Interviewer: The target is the magnesium transporter MgtE intracellular domain-containing protein from Thioalkalivibrio, with this sequence: MDTVQDFHTGAEFRGESAVPGVHWADMRPDPAVAGIQGALEAGQLAAARMRFLKLTERAQAEVLQALDPATLARLADRLPSHGLAQACEHLAESERRDVLGALPGGKRHGVRVILDHRARLA

The starting minibinder is: SEEAEARRAFDRLMELAGDDPELRRLVERFYSSPKLRERLIELLDDVREARRESGFSREQVREFMRAYLEGELAQAQ

Co-folded model of the target and the binder:
């Protein structure tokens, strides 16, 4: 079932809401998301990593769900699996599933193991 | 050097694999592959942090190592 995205939604008030078919990145993203995405687009992986690691876990979670999948994969490959797991714990199940699905294979499976372990300790 | 770092990671991961023959074989497979060898350095870092921050037991470390290495291989296929 595909959702038709050919609505004639012109420039509806761009400052207020997402229109159908508009990706979250087309809205006004958090400055932290924009800064990290900009660093990654410039090939500045170490800078992107440092910006991410300085965030609170909640802010990290927001960044992980806001990045497009390819960008997320590049960032995550430079992050510790434990840190990724901690951030993912702040996400709803559907958002967590989407983030995990975008991770490189070793990171995805490793983060899953950590999440399962931490859930058993809770 | 990168070669020395990869060798240290291999040695440490073989110690952690203990007498689990399948896991030892996986670690050896990665070390023998020039394309996969560097992943052992990253895996060791992840293992160390998981132990420090999440308190993984030795069994949980091996579970993590297996999941990570198998995940890397599945993606390569």
């Amino acid at each position: 079932m595909d959702t038709v995205q050919d609505f004639h939604t012109g420039a509806e008030f761009r400052g207020e809401s997402a229109v159908p078919g508009v990706h979250w990145a087309d809205m006004r993203p958090d400055p932290a998301v924009a800064g990290i995405q900009g660093a990654l687009e410039a090939g500045q992986l170490a800078a992107a990593r440092m910006r991410f690691l300085k965030l609170t876990e909640r802010a990290q979670a927001e960044v992980l769900q806001a990045l497009d999948p390819a960008t997320l994969a590049r960032l995550a490959d430079r992050l510790p699996s434990h840190g990724l797991a901690q951030a993912c714990e702040h996400l709803a199940e559907s958002e967590r599933r989407d983030v995990l699905g975008a991770l490189p294979g070793g990171k995805r499976h490793g983060v899953r193991v950590i999440l399962d372990h931490r859930a058993r300790l809770a | 050097s990168e070669e020395a770092e990869a060798r240290r990671a291999f040695d440490r991961l073989m110690e952690l694999a203990g007498d689990d023959p399948e896991l030892r074989r996986l670690v050896e497979r990665f070390y023998s592959s020039p394309k996969l060898r560097e992943r052992l350095i990253e895996l060791l870092d992840d293992v160390r942090e998981a132990r420090r921050e999440s308190g993984f037991s030795r069994e949980q470390v091996r579970e993590f190592m297996r999941a990570y290495l198998e995940g890397e291989l599945a993606q390569a296929q």

Designer: All structures and binding outcomes here are computed predictions, not assay results.

Interviewer: Is the binder predicted to bind better with G71L, E72L and Q75L?

Designer: No, far worse. In binder helix 4, G71 grazes the target, while E72 and Q75 hydrogen-bond to the backbone of target G106 and G105, respectively. Leucine side chains cannot make such bonds, and no reliable bound arrangement emerges. Any of the edits could be responsible.

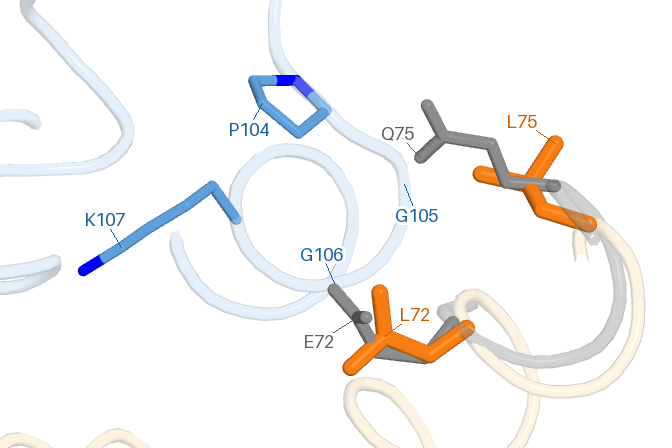
Binder edits Q75L and E72L are overlaid on the earlier pose near target G105 and G106, with old side chains gray, new ones orange and target residues blue. The close-ups each come from a single predicted structure, whose polar contacts are dashed; the text follows the consensus of the predictions, so the two can differ.

Interviewer: True or false: the E49I, S54P and F64Y design and the starting design have about equal predicted affinity?

Designer: False; predicted binding is much weaker. Binder E49 and S54 originally contact target H82, and F64 rests against target S81, G110, V113 and I114. The new pose is uncertain. Proline may distort the binder's loop, or tyrosine's hydroxyl may suit that largely nonpolar patch poorly.

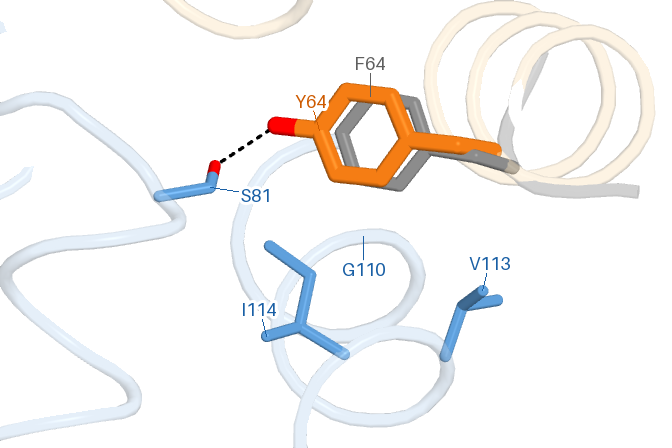
Binder edit F64Y is shown with target S81, G110, V113 and I114.

Interviewer: What happens to predicted affinity with E49D, F56N and E63M?

Designer: It falls sharply. F56, in the binder's loop, covers target V113, I114 and H117, while E49 touches target P80 and H82, and E63 touches target V113. Small, polar asparagine plausibly sacrifices hydrophobic contact, though there is no dependable pose to check.

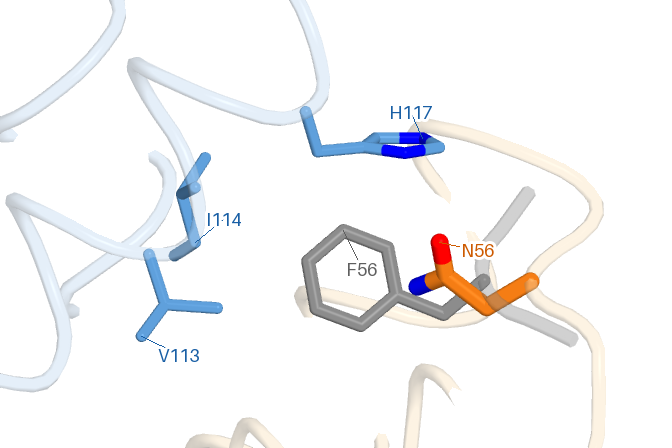
Binder edit F56N is overlaid on the earlier pose near target V113, I114 and H117.

Interviewer: Do F64L, A67T and Y68H improve predicted binding?

Designer: No, it is far worse. The original residues line binder helix 4, with A67 against target H109 and Y68 against target G106. Losing the F64 ring, or putting branched threonine in a helix, might explain why this design cannot be placed confidently.

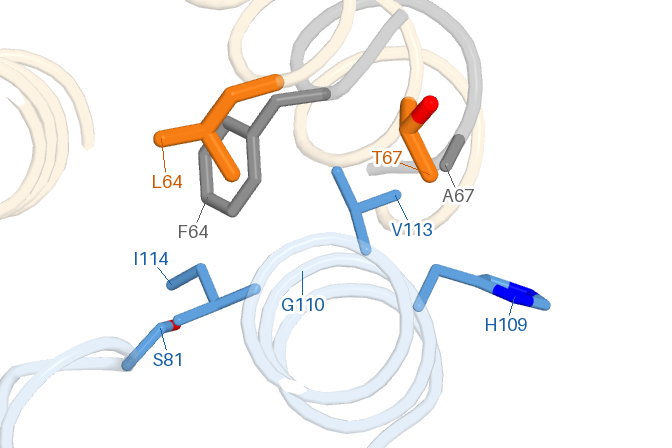
Binder edits F64L and A67T appear with target H109, G110 and I114.

Interviewer: R39F, S54A and A67D leave predicted binding about the same. True or false?

Designer: False; it is much worse, with no trustworthy pose. The edits remove the charge that pairs binder R39, in helix 3, with target D77, and the S54 hydroxyl that bonds to target H82. They also put a charge where A67 meets target H109. Each could contribute.

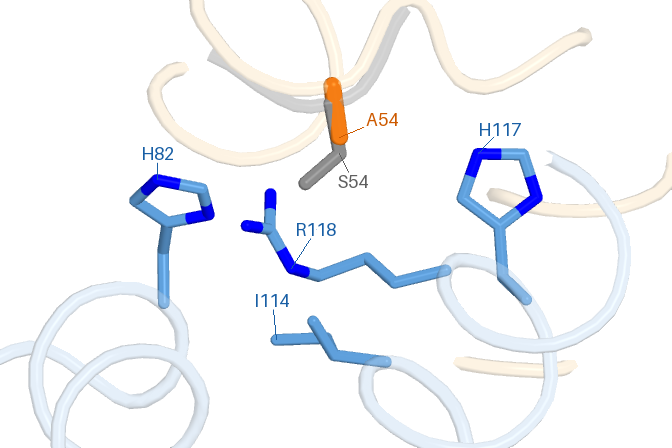
Binder edit S54A is overlaid on the earlier pose near target H82 and H117.

Interviewer: How does computed affinity respond to E53N, S54Y and G71S?

Designer: It drops steeply. Binder E53 and S54 both contact target H82 beforehand. Tyrosine may crowd that spot, and serine may crowd the close approach at binder position 71, but the resulting placement is too uncertain to tell.

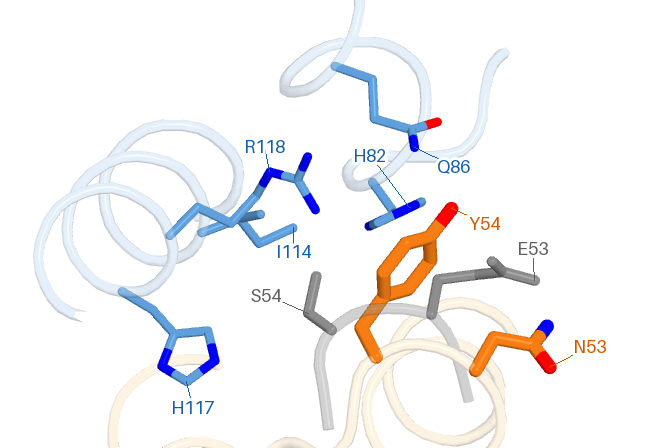
Binder edits S54Y and E53N are overlaid on the earlier pose near target H82 and H117.

Interviewer: Is binding expected to improve with D46Q and G71N?

Designer: No, it is predicted to be far worse. Binder D46, in helix 3, hydrogen-bonds to the side chain and backbone of target S81 and forms a salt bridge with target K107. Longer, neutral glutamine probably disrupts that network, although G71N could also explain the unresolved pose.

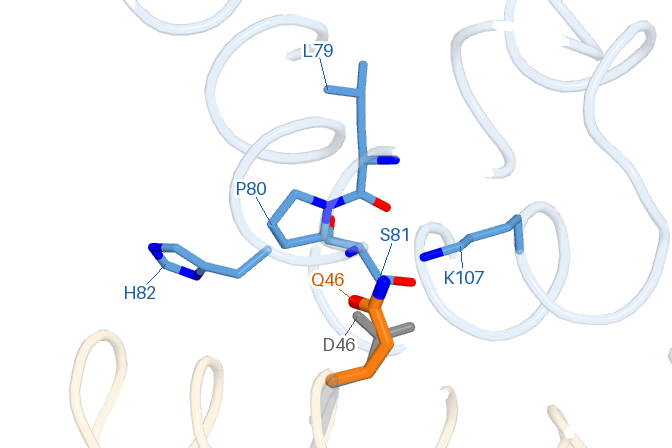
Binder edit D46Q is overlaid on the earlier pose near target S81 and K107.

Interviewer: True or false: Y68F alone leaves predicted affinity roughly unchanged?

Designer: False; it is predicted to bind far better. Without its hydroxyl, this helix 4 ring still touches target G106 and now lies against target K107 too. Binder E42 also gains packing and a salt bridge with that lysine. A nonpolar ring may better suit the lysine's hydrocarbon stem. This becomes the best design so far, and subsequent edits build on it.

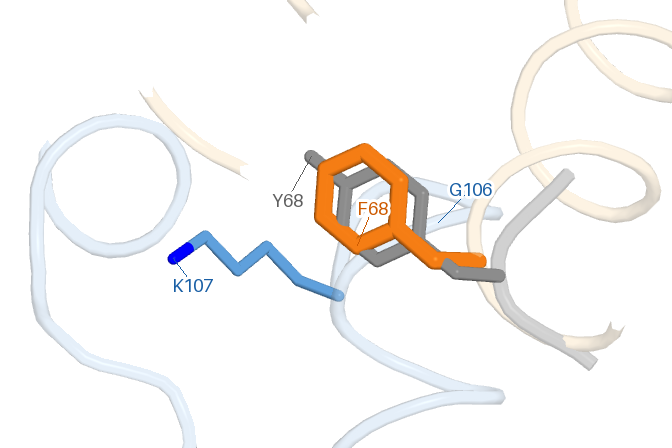
Binder edit Y68F is shown with target G106 and K107.

Interviewer: What happens to predicted affinity when Q75A is added?

Designer: It holds about steady. Binder Q75 leans on target P104 and G105 and bonds to the latter's backbone, whereas alanine only brushes that glycine. Those contacts therefore seem dispensable. The edit is not carried forward.

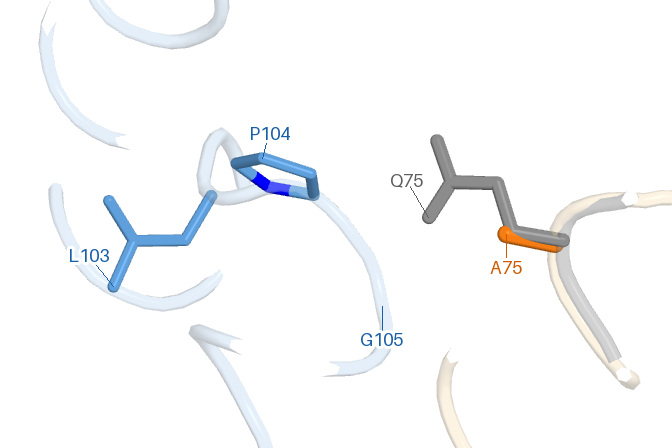
Binder edit Q75A appears beside target P104 and G105.

Interviewer: Does G71K give better predicted binding?

Designer: No, far worse. Binder G71 skims target G105, G106 and H109, and with lysine there is no convincing pose. Glycine's value may be that it lets helix 4 approach closely, which fits the poor showing of designs with leucine, serine or asparagine here.

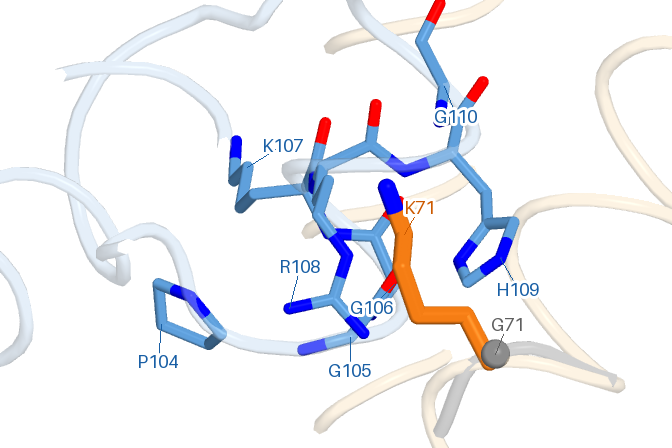
Binder edit G71K is overlaid on the earlier pose near target G105, G106 and H109.

Interviewer: With E42F, F56L and E72Y, predicted binding roughly matches the best design so far. True or false?

Designer: False; it is much weaker. Binder position 42 trades its salt bridge with target K107 for packing against target R78, and F68 loses that lysine too. L56 keeps target H117 but loses V113 and I114. These losses apparently outweigh the gains, which include a hydrogen bond from Y72 to target D77 in place of a like-charge encounter.

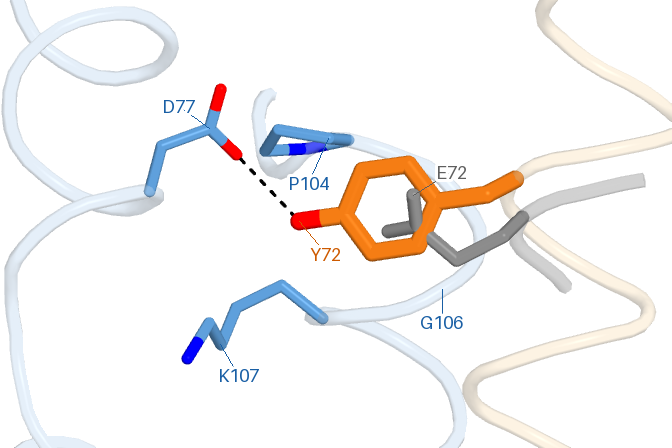
Binder edit E72Y is shown with target D77, G106 and K107.

Interviewer: What does D46P do to computed affinity?

Designer: It falls a long way, and the pose becomes unreliable. Proline cannot reproduce aspartate's polar bonds to target S81 and K107, and it may also kink binder helix 3.

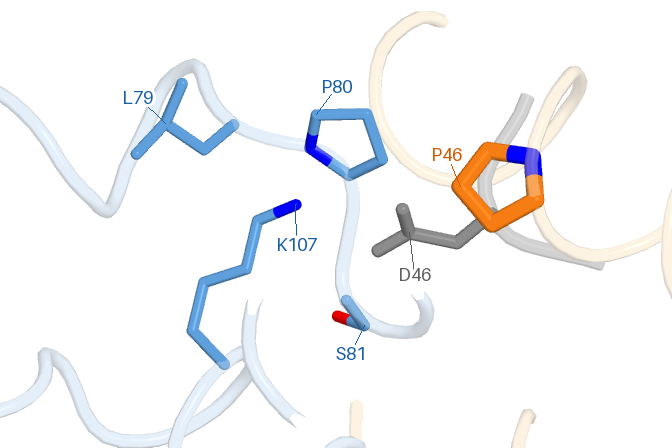
Binder edit D46P is overlaid on the earlier pose near target S81 and K107.

Interviewer: Is predicted binding stronger with E42F, E49R and S54D?

Designer: No, far weaker. Phenylalanine cannot keep binder E42's salt bridge with target K107, and the other edits change the charges around target H82. Without a credible pose, the cause remains open.

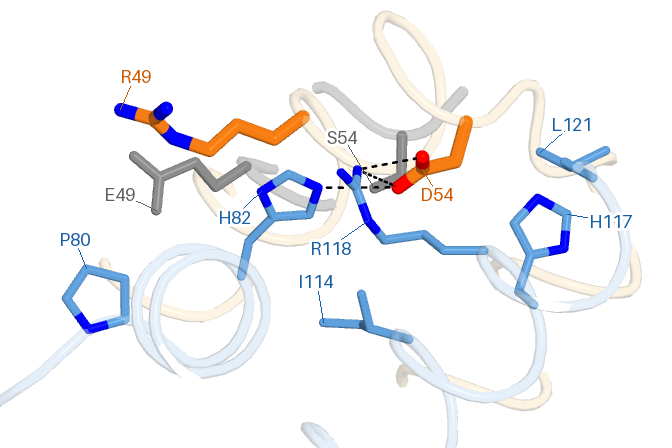
Binder edits S54D and E49R appear with target P80, H82 and H117.

Interviewer: True or false: R39M, E49W and E53S make little difference to predicted binding?

Designer: False; it is far worse. In binder helix 3, methionine gives up the salt bridge to target D77, though it also removes a like charge near target R78. Bulky tryptophan and short serine replace glutamates resting on target H82. The binder's placement is doubtful, and no edit can be singled out.

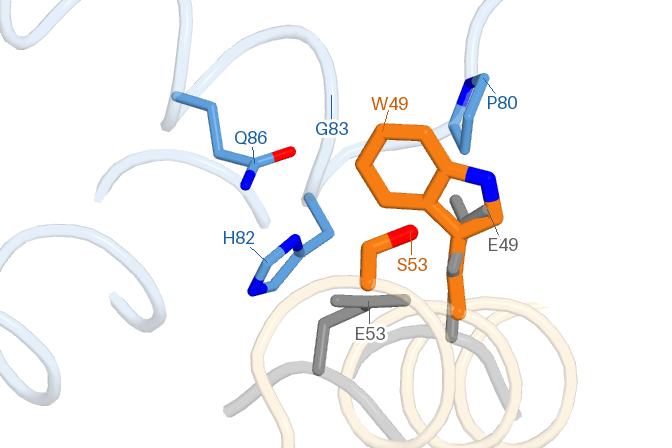
Binder edits E49W and E53S are shown near target P80 and H82.

Interviewer: Where does predicted affinity go with E49H and A50L?

Designer: It rises. In binder helix 3, A50 has no lasting target contact, but leucine reaches target I114. H49 keeps contact with target H82 while releasing P80. Binder D46 gains a bond to the backbone of target H82 and loses its salt bridge, while E42 and E53 lose some packing. Added hydrophobic contact may explain the gain, but neither edit is tested alone. Both join Y68F in the best design so far.

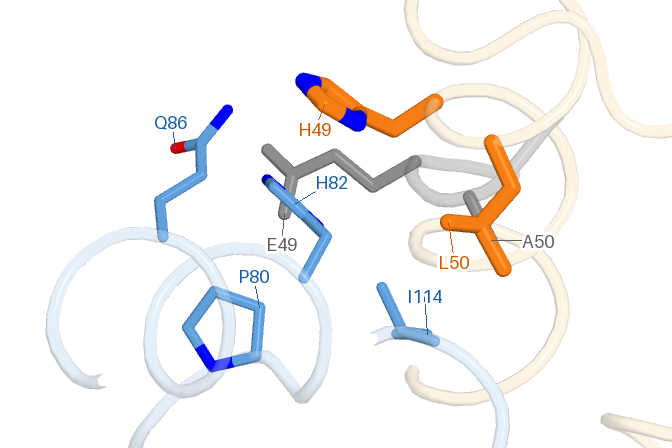
Binder edits E49H and A50L appear with target P80, H82 and I114.

Interviewer: Do F64R and E72D strengthen modelled binding?

Designer: No, they weaken it greatly, leaving no clear pose. Arginine brings a charge where binder F64 nestles against target S81, G110 and I114, which is probably costly. The shorter D72 may also struggle to reach the backbone of target G106.

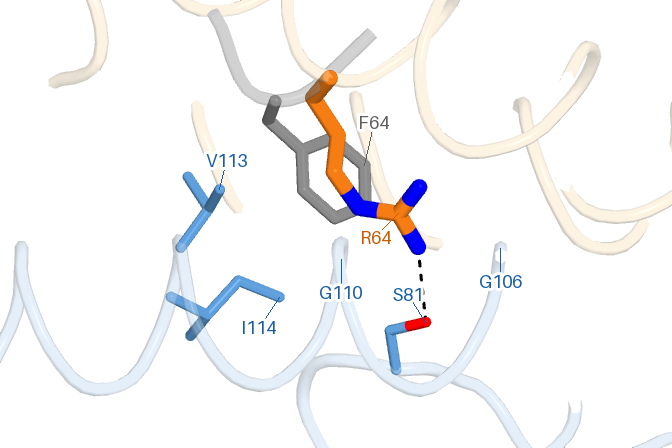
Binder edit F64R is shown with target S81, G110 and I114.

Interviewer: The Y31E, S54G and Q60I design is predicted to bind about as well as the best design so far. True or false?

Designer: False; it is predicted to bind better. In binder helix 4, I60 replaces a hydrogen bond to target H117 with packing. G54 gives up serine's bond, by now to target R118, but binder E53 gains a salt bridge to that arginine, and the binder's G55 backbone bonds to target H117. Glycine may let the loop settle differently. Position 31, in binder helix 2, has no persistent target contact either way. The credit cannot be divided, and all three edits carry forward.

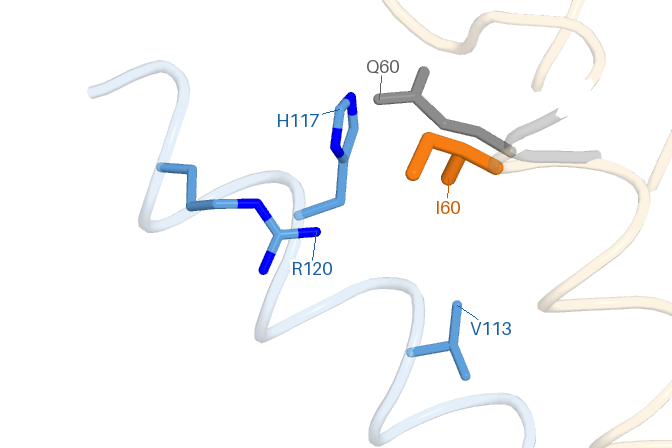
Binder edit Q60I appears with target V113, H117 and R120.

Interviewer: What happens to predicted affinity with F64V?

Designer: It falls sharply. Valine touches target V113 and I114 but loses the ring's contacts with target S81 and G110. The new bonds from binder E53 and G55 also vanish. Together with the tyrosine, leucine and arginine designs, this suggests the site needs a large, nonpolar ring.

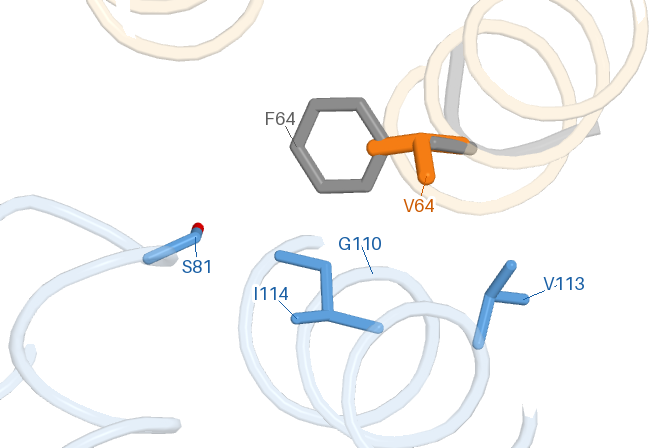
Binder edit F64V is shown with target S81, G110, V113 and I114.

Interviewer: Does the binder have better predicted affinity with E53D, F56L and G71Y?

Designer: No, far worse. Aspartate shortens the side chain reaching target R118, leucine removes the ring lying on target I114, H117 and R118, and tyrosine adds bulk where space seems tight. Any could matter, and no firm pose distinguishes them.

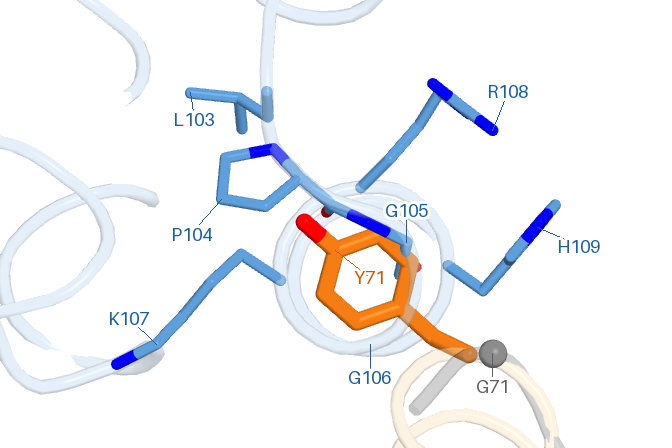
Binder edit G71Y is overlaid on the earlier pose near target G105, G106 and H109.

Interviewer: Which design is best overall?

Designer: The one carrying Y31E, E49H, A50L, S54G, Q60I and Y68F. It has a confidently modelled interface and is predicted to bind far better than the start: SEEAEARRAFDRLMELAGDDPELRRLVERFESSPKLRERLIELLDDVRHLRREGGFSREIVREFMRAFLEGELAQAQ

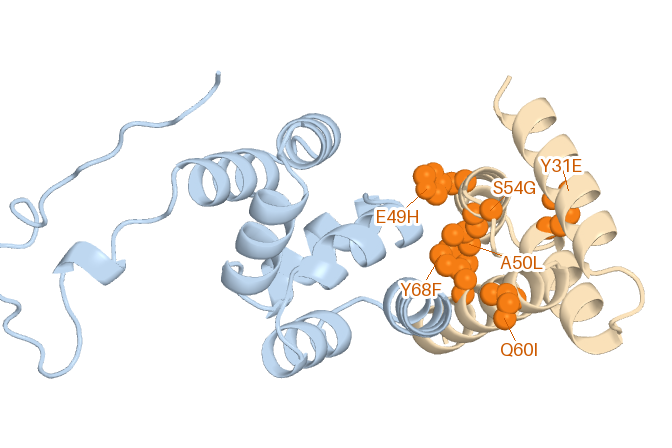
The final complex shows the target in pale blue and the binder in pale orange, with side chains that differ from the start as orange spheres.

Interviewer: What does this target want from a binder?

Designer: The predictions favor nonpolar side chains along the target helix from G106 to R118. The clearest cases are binder F64, against target S81, G110 and I114, and F68, against target G106 and K107. Binder L50, F56 and I60 extend that surface, though their support comes from combined edits.

Around it, the favored design has polar partners: binder D46 for target S81, H49 for target H82, and E72 for the backbone of target G106. Binder R39, E42 and E53 pair with target D77, K107 and R118, respectively. Glycine appears important at binder position 71 and fits at 54, while 75 tolerates alanine.

On the binder, the predictions argue against bulk at 71, proline at 46, a hydroxyl on the ring at 68, and smaller or more polar replacements for F64 and, less certainly, F56.